# Shaping a minibinder against an endonuclease

The starting design was a 91-residue helical minibinder, set against an endonuclease mainly through its third helix.

Target sequence: MKIVWHSLPDFPDYEINRMGQIRRKSTGRVLKPFDDRRGYLRVSLNGKNVKVHILVAKMFVPNPHGYPIVDHKKGNKHDNRASQLEWCTIAENTRRAHALGLYPPPQEER

Starting design: MSKEEKLFEIISKYYLENEGGFIANNPELIEEIKEIGFKDKKLIVLLIIFFQNTVDYYEDNKPSDSKEELLKKHRDEIIKLLKEFKDDYEQ

Along that helix, binder L46, I49 and F50 covered the target helix running from I90 to H98, Y57 reached target P68 and I69, and D56 and D60 formed salt bridges to target K51, with D56 also pairing with R38. A binder loop carrying F22 and N25 lay near target Y103 and P104.

All structures and binding effects here are model predictions, and experiments might show otherwise. Changed positions always belong to the binder, and the residues they touch belong to the target.

## 1. Positions 18, 22, 50 and 88

The first mutant changed N to D at position 18, F to T at 22, F to Y at 50 and D to Q at 88. F22 had rested on target R38, Y103 and P104, and F50 on I90, A91 and T94; N18 and D88 only grazed the target.

It ranked worse than the starting design. Y50 kept its partners, but T22 reached only Y103, and binder N53 lost its hydrogen bond to R38. Reduced coverage around R38 may have contributed.

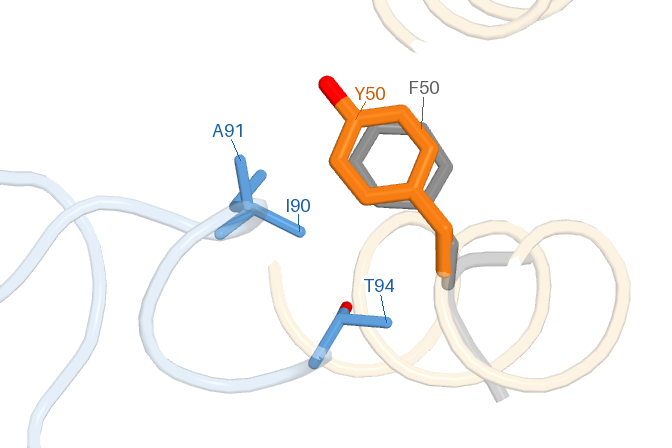
F to Y at position 50 beside target I90, A91 and T94, with the old side chain gray, the new one orange and target residues blue. In every panel, a dashed line is a polar contact in that particular model; a bond that most other predictions lack is treated as absent in the text.

## 2. Positions 49 and 60

Next came I to Q at position 49 and D to K at 60. I49 had contacted target T94, H98 and Y103, while D60 touched I54 and paired with K51.

The calculation strongly disfavored this mutant and found no reliable pose. Lysine would face a like charge at K51, and glutamine would make a packing position polar; either could have been responsible.

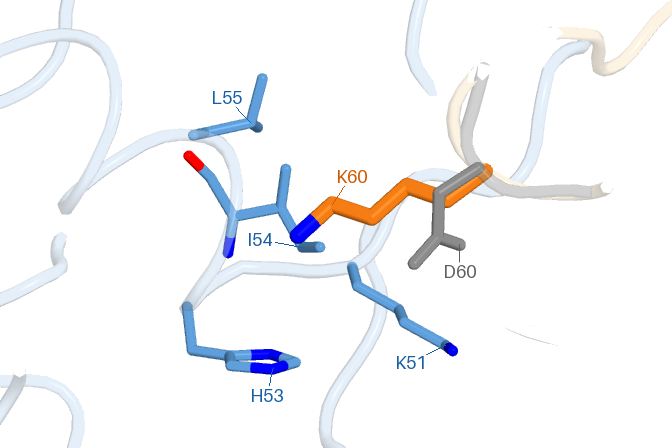
D to K at position 60, overlaid on the earlier pose near target K51 and I54.

## 3. Positions 57 and 60

This mutant changed Y to L at position 57, which had lain against target P68 and I69, and D to L at 60, the partner of K51.

It ranked far worse, with no dependable placement on the target. Leucine offers neither a broad ring nor a negative charge, so both interactions may have suffered.

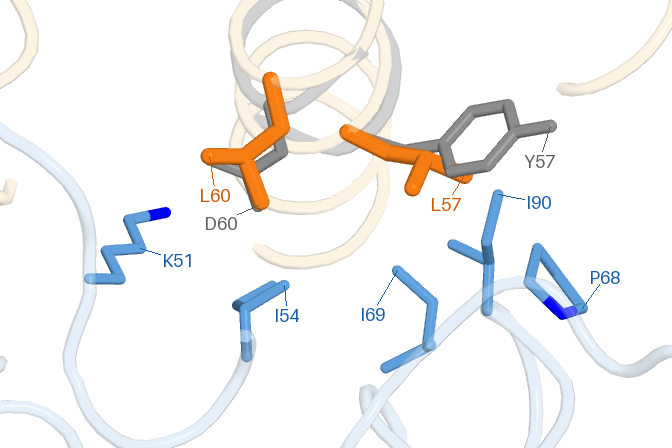
Y to L at 57 and D to L at 60, overlaid on the earlier pose near target K51, P68 and I69.

## 4. Positions 50 and 54

F to Y at position 50 returned, alongside T to N at 54. Both old residues had touched target I90, and F50 also covered A91 and T94.

The pair ranked better and became the best design so far. Both positions kept their partners, while binder Y57 gained contact with I90 and E19 with R37. A subtly better fit was plausible, but neither change could be credited alone.

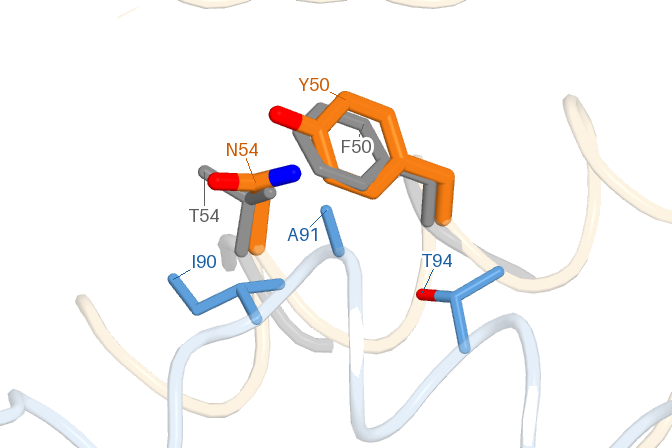
F to Y at 50 and T to N at 54, with target I90, A91 and T94.

## 5. Positions 22 and 25

The loop received F to Q at position 22 and N to L at 25. F22 had spanned target R38, Y103 and P104, and N25 had touched P104.

These changes were expected to hurt binding. Q22 hydrogen-bonded to Y103 but left R38 and P104, while L25 lay on Y103 and P104. In this setting, the new contacts apparently did not make up for the ring.

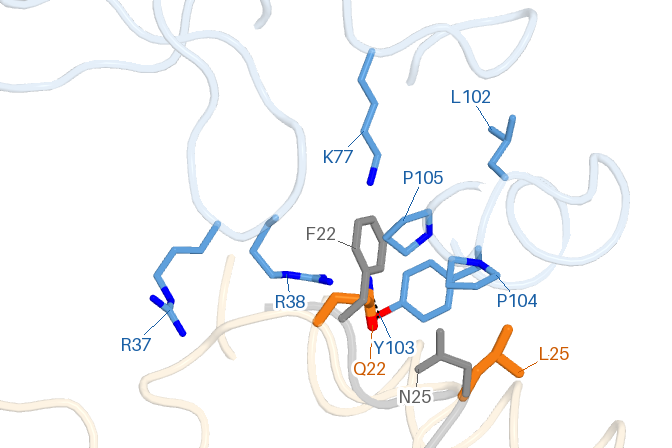
F to Q at 22 and N to L at 25, near target R38, Y103 and P104.

## 6. Positions 19 and 57

Here E to A at position 19 accompanied Y to F at 57. E19 had formed a salt bridge with target R37, and Y57 had covered P68, I69 and I90.

The mutant was strongly disfavored. F57 kept the same neighbors, whereas A19 scarcely reached R37. The lost charge pair was a likely cause, although the missing tyrosine hydroxyl could also have mattered.

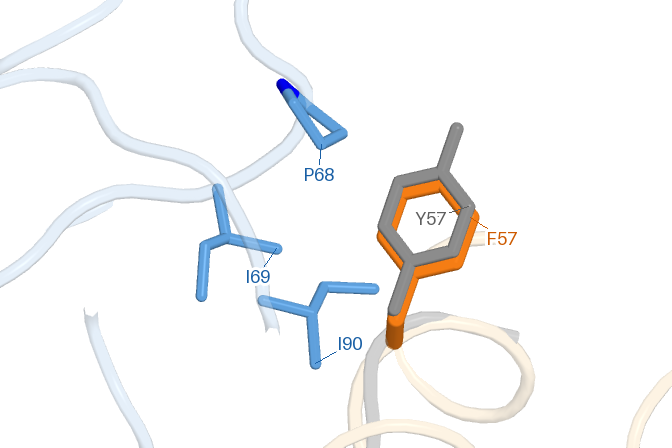
Y to F at 57, with target P68, I69 and I90.

## 7. Positions 22 and 27

F to Q at position 22 was now paired with P to Q at 27. F22 had touched target R38, Y103 and P104; P27 had no lasting contact.

The result ranked worse. Q22 retained Y103 and P104 but missed R38, and Q27 stayed clear of the target. Leaving R38 uncovered again seemed a possible cost.

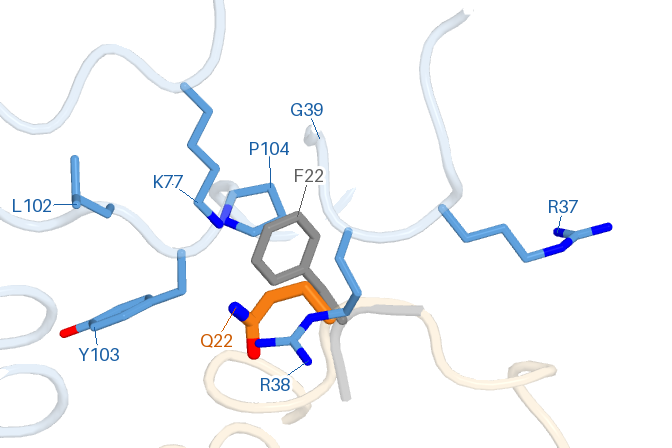
F to Q at 22, near target R38, Y103 and P104.

## 8. Positions 19, 24, 59 and 88

The changes were E to F at position 19, A to E at 24, E to P at 59 and D to R at 88. E19 and D88 had made salt bridges with target R37 and R95, respectively; A24 touched Y103, and E59 grazed target R42.

This mutant ranked far worse and had no trustworthy pose. It removed the acidic partners of those arginines and put proline in a helix, any of which might have hurt.

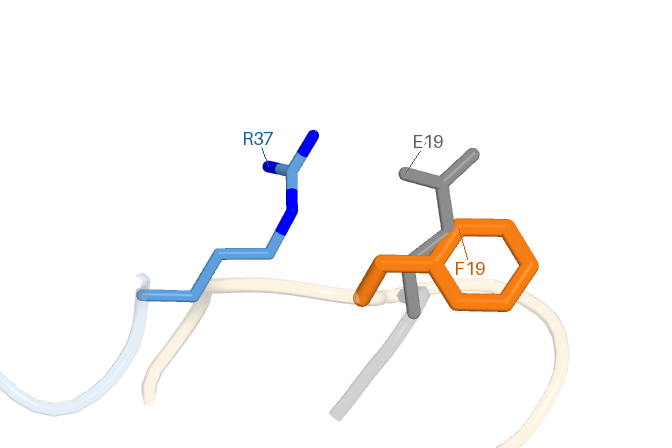
E to F at 19, overlaid on the earlier pose beside target R37.

## 9. Positions 24 and 50

This mutant combined A to I at position 24, next to target Y103, with Y to M at 50, which had covered I90, A91 and T94.

The calculation heavily disfavored it and could not place it confidently. Isoleucine may have crowded the loop, or flexible methionine may have replaced the flat ring poorly.

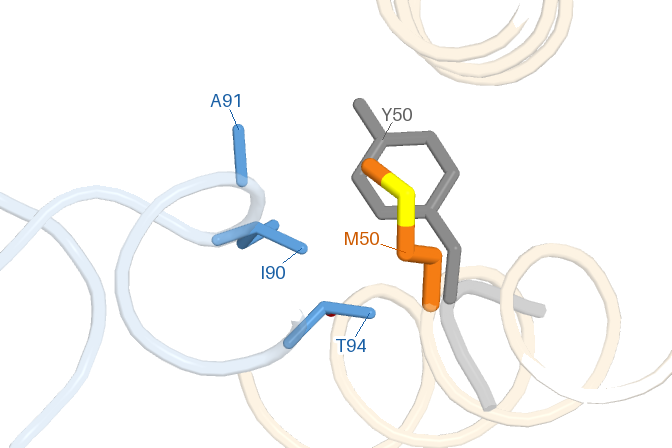
Y to M at 50, with target I90, A91 and T94.

## 10. Positions 8, 22, 25 and 81

F to Q at position 22 and N to L at 25 came back, with F to Y at 8 and L to E at 81. F22 had contacted target R38, Y103 and P104, and N25 had touched P104; F8 and L81 had no steady partners.

The combination was favored and became the best design so far. Q22 hydrogen-bonded to R38 and the L102 backbone, and both Q22 and L25 rested on Y103. Only Y8 and E81 distinguished this from mutant 5. Neither held contact with the target, so they may have acted through the binder's own structure.

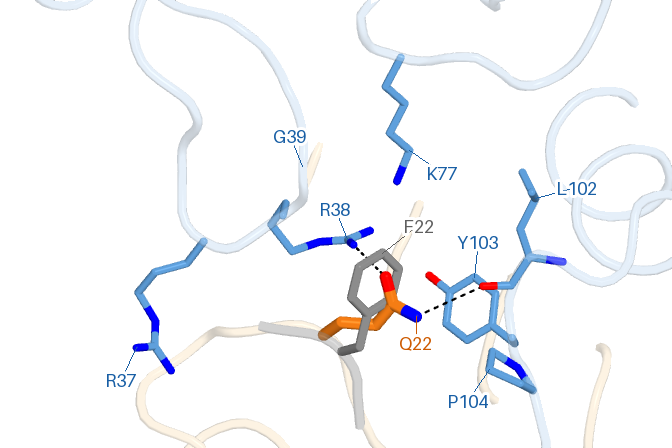
F to Q at 22, among target R38, L102 and Y103.

## 11. Positions 54 and 61

Next were N to V at position 54, which had touched target I90, and N to R at 61, which had just brushed P68.

The mutant ranked worse. V54 still met I90 and R61 found no steady partner. Binder Q22 lost its bond to L102 and I49 lost H98, suggesting a shift across the interface.

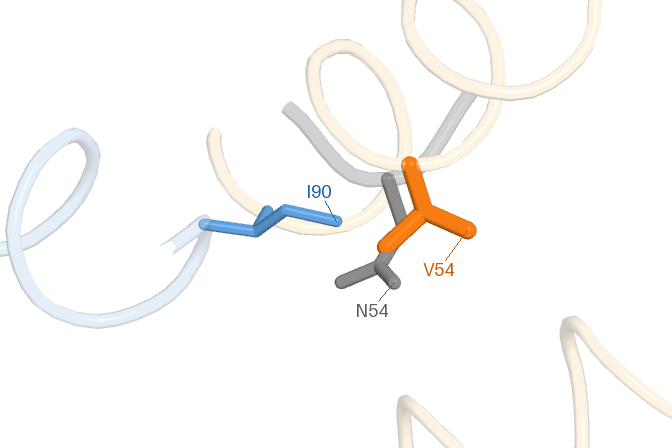
N to V at 54, beside target I90.

## 12. Positions 49 and 61

I to Y at position 49 came with N to I at 61. I49 had fitted against target T94, H98 and Y103, while N61 grazed P68.

This was expected to hurt binding greatly. Y49 kept only Y103, I61 had no stable contact, and binder Q22 and L25 both left Y103. The ring was probably too bulky for the site.

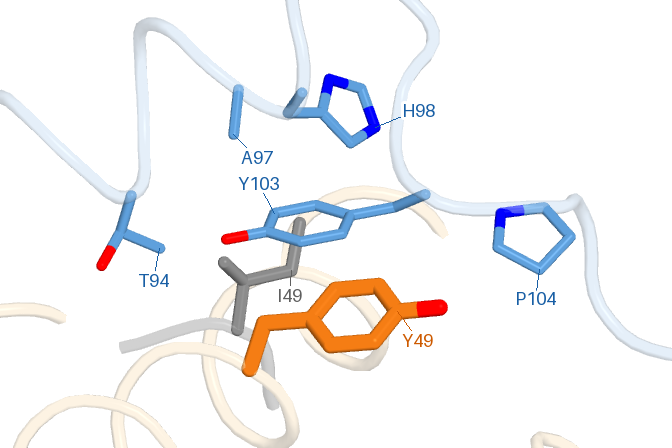
I to Y at 49, near target T94, H98 and Y103.

## 13. Positions 22, 52, 53 and 85

This mutant changed Q to M at position 22, Q to N at 52, N to L at 53 and F to A at 85. Q22 had hydrogen-bonded to target R38 and L102, and N53 to N93 and T94. Q52 had touched R38, and F85 covered A91, T94 and R95.

It ranked far worse, without a credible pose. Lost hydrogen bonds or a gap left by the ring could have contributed, but the effects were inseparable.

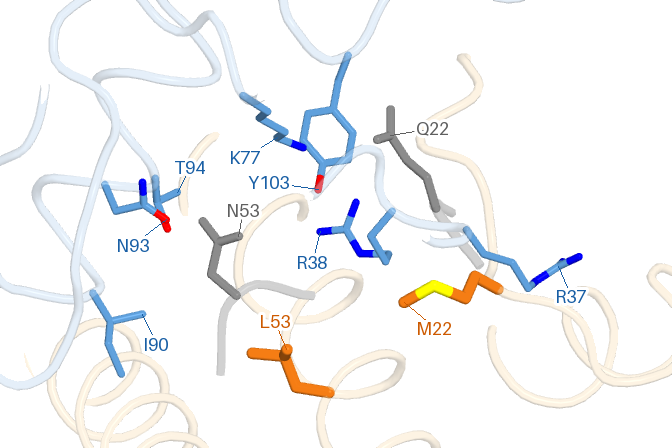
Q to M at 22 and N to L at 53, overlaid on the earlier pose near target R38, N93 and T94.

## 14. Positions 27 and 53

P to Q at position 27, away from the interface, was combined with N to A at 53, which had hydrogen-bonded to target N93 and T94.

The calculation favored this mutant, making it the best design so far. A53 only brushed I90, N93 and T94, and Q27 had no steady partner, so contacts did not explain the gain. Asparagine's bonds may not have repaid the cost of shedding water, though Q27 could also have helped.

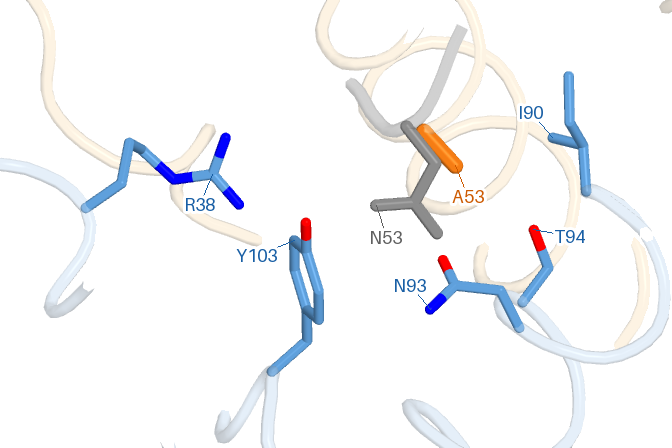
N to A at 53, near target I90, N93 and T94.

## 15. Positions 22, 42, 45 and 52

The changes were Q to E at position 22, K to H at 42, V to L at 45 and Q to L at 52. Both glutamines had touched target R38 and Y103, with Q22 also bonding to the L102 backbone. K42 had rested on H98, which V45 grazed.

The mutant was disfavored, although E22 paired with R38 and L45 covered H98, Y103 and P104. Position 22 lost L102, position 52 lost Y103, and binder I49 lost H98, perhaps outweighing those gains.

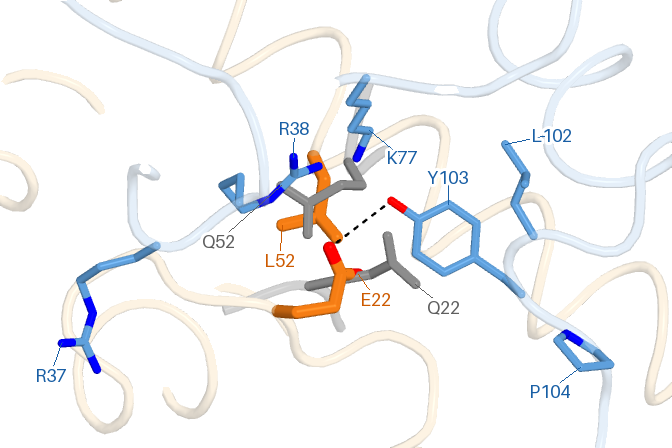
Q to E at 22 and Q to L at 52, near target R38, L102 and Y103.

## 16. Positions 22 and 49

Q to E at position 22 was paired with I to V at 49. Q22 had contacted target R38, L102 and Y103, and I49 had spanned T94, H98 and Y103.

It ranked far worse. E22 formed a salt bridge with R38 but left L102 and Y103, and V49 missed H98. Glutamate cannot donate a hydrogen bond as glutamine does, and valine may have been too short.

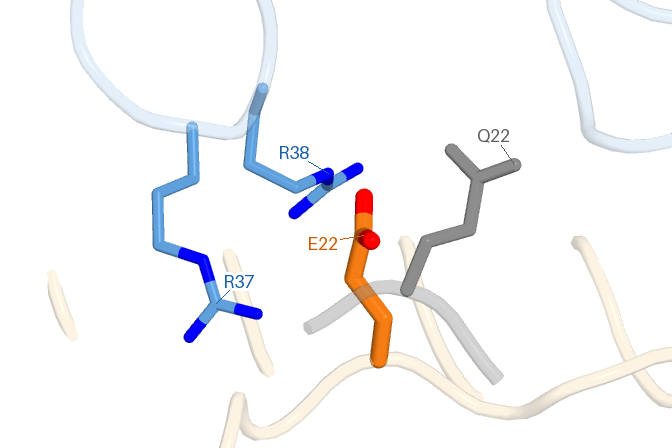
Q to E at 22 near target R37 and R38, with the old binder overlaid on the new pose.

## 17. Positions 46 and 57

This mutant changed L to F at position 46, against target H98, and Y to N at 57, against P68, I69 and I90.

The pair was expected to hurt binding. F46 added contact with R95, but binder K42 left H98 and N57 missed P68. Asparagine probably covered this nonpolar patch less well.

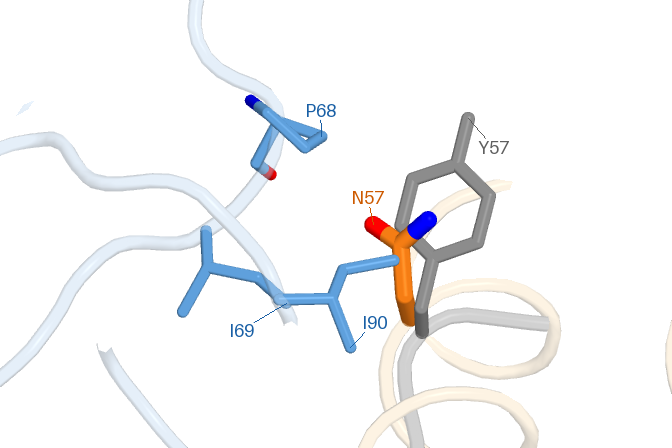
Y to N at 57, near target P68, I69 and I90.

## What the predictions favor

Mutant 14 was the best overall and ranked far better than the start, with a confidently predicted interface. It carried forward the changes from mutants 4 and 10 along with its own.

Final design: MSKEEKLYEIISKYYLENEGGQIALNQELIEEIKEIGFKDKKLIVLLIIYFQANVDYYEDNKPSDSKEELLKKHRDEIIKELKEFKDDYEQ

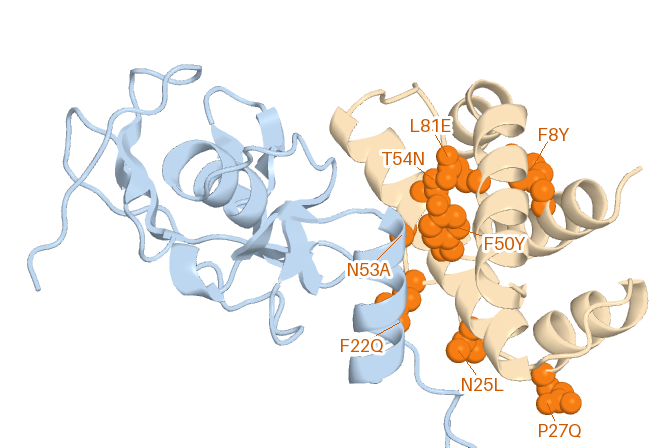
The final complex, with the target pale blue, the binder pale orange and changed side chains as orange spheres.

Because changes came in groups, preferences at single positions remained inferences. The predictions favored nonpolar coverage of the target's I90 to H98 helix: isoleucine at binder position 49, aromatic rings at 50 and 85, and leucine at 46. Tyrosine at 57 extended that coverage to P68 and I69, while alanine at 53 and asparagine at 54 fitted near I90.

Around this core, the favored design kept acidic residues at 19, 56 and 60, facing target R37, R38 and K51. Glutamine at 22 suited R38, L102 and Y103, with leucine at 25 beside it, but was favored only once Y8 and E81 were present. The predictions argued against resizing position 49 or making it polar, removing the rings at 50 or 57, giving up the acids at 19 or 60, and trading Q22's backbone hydrogen bond for a salt bridge.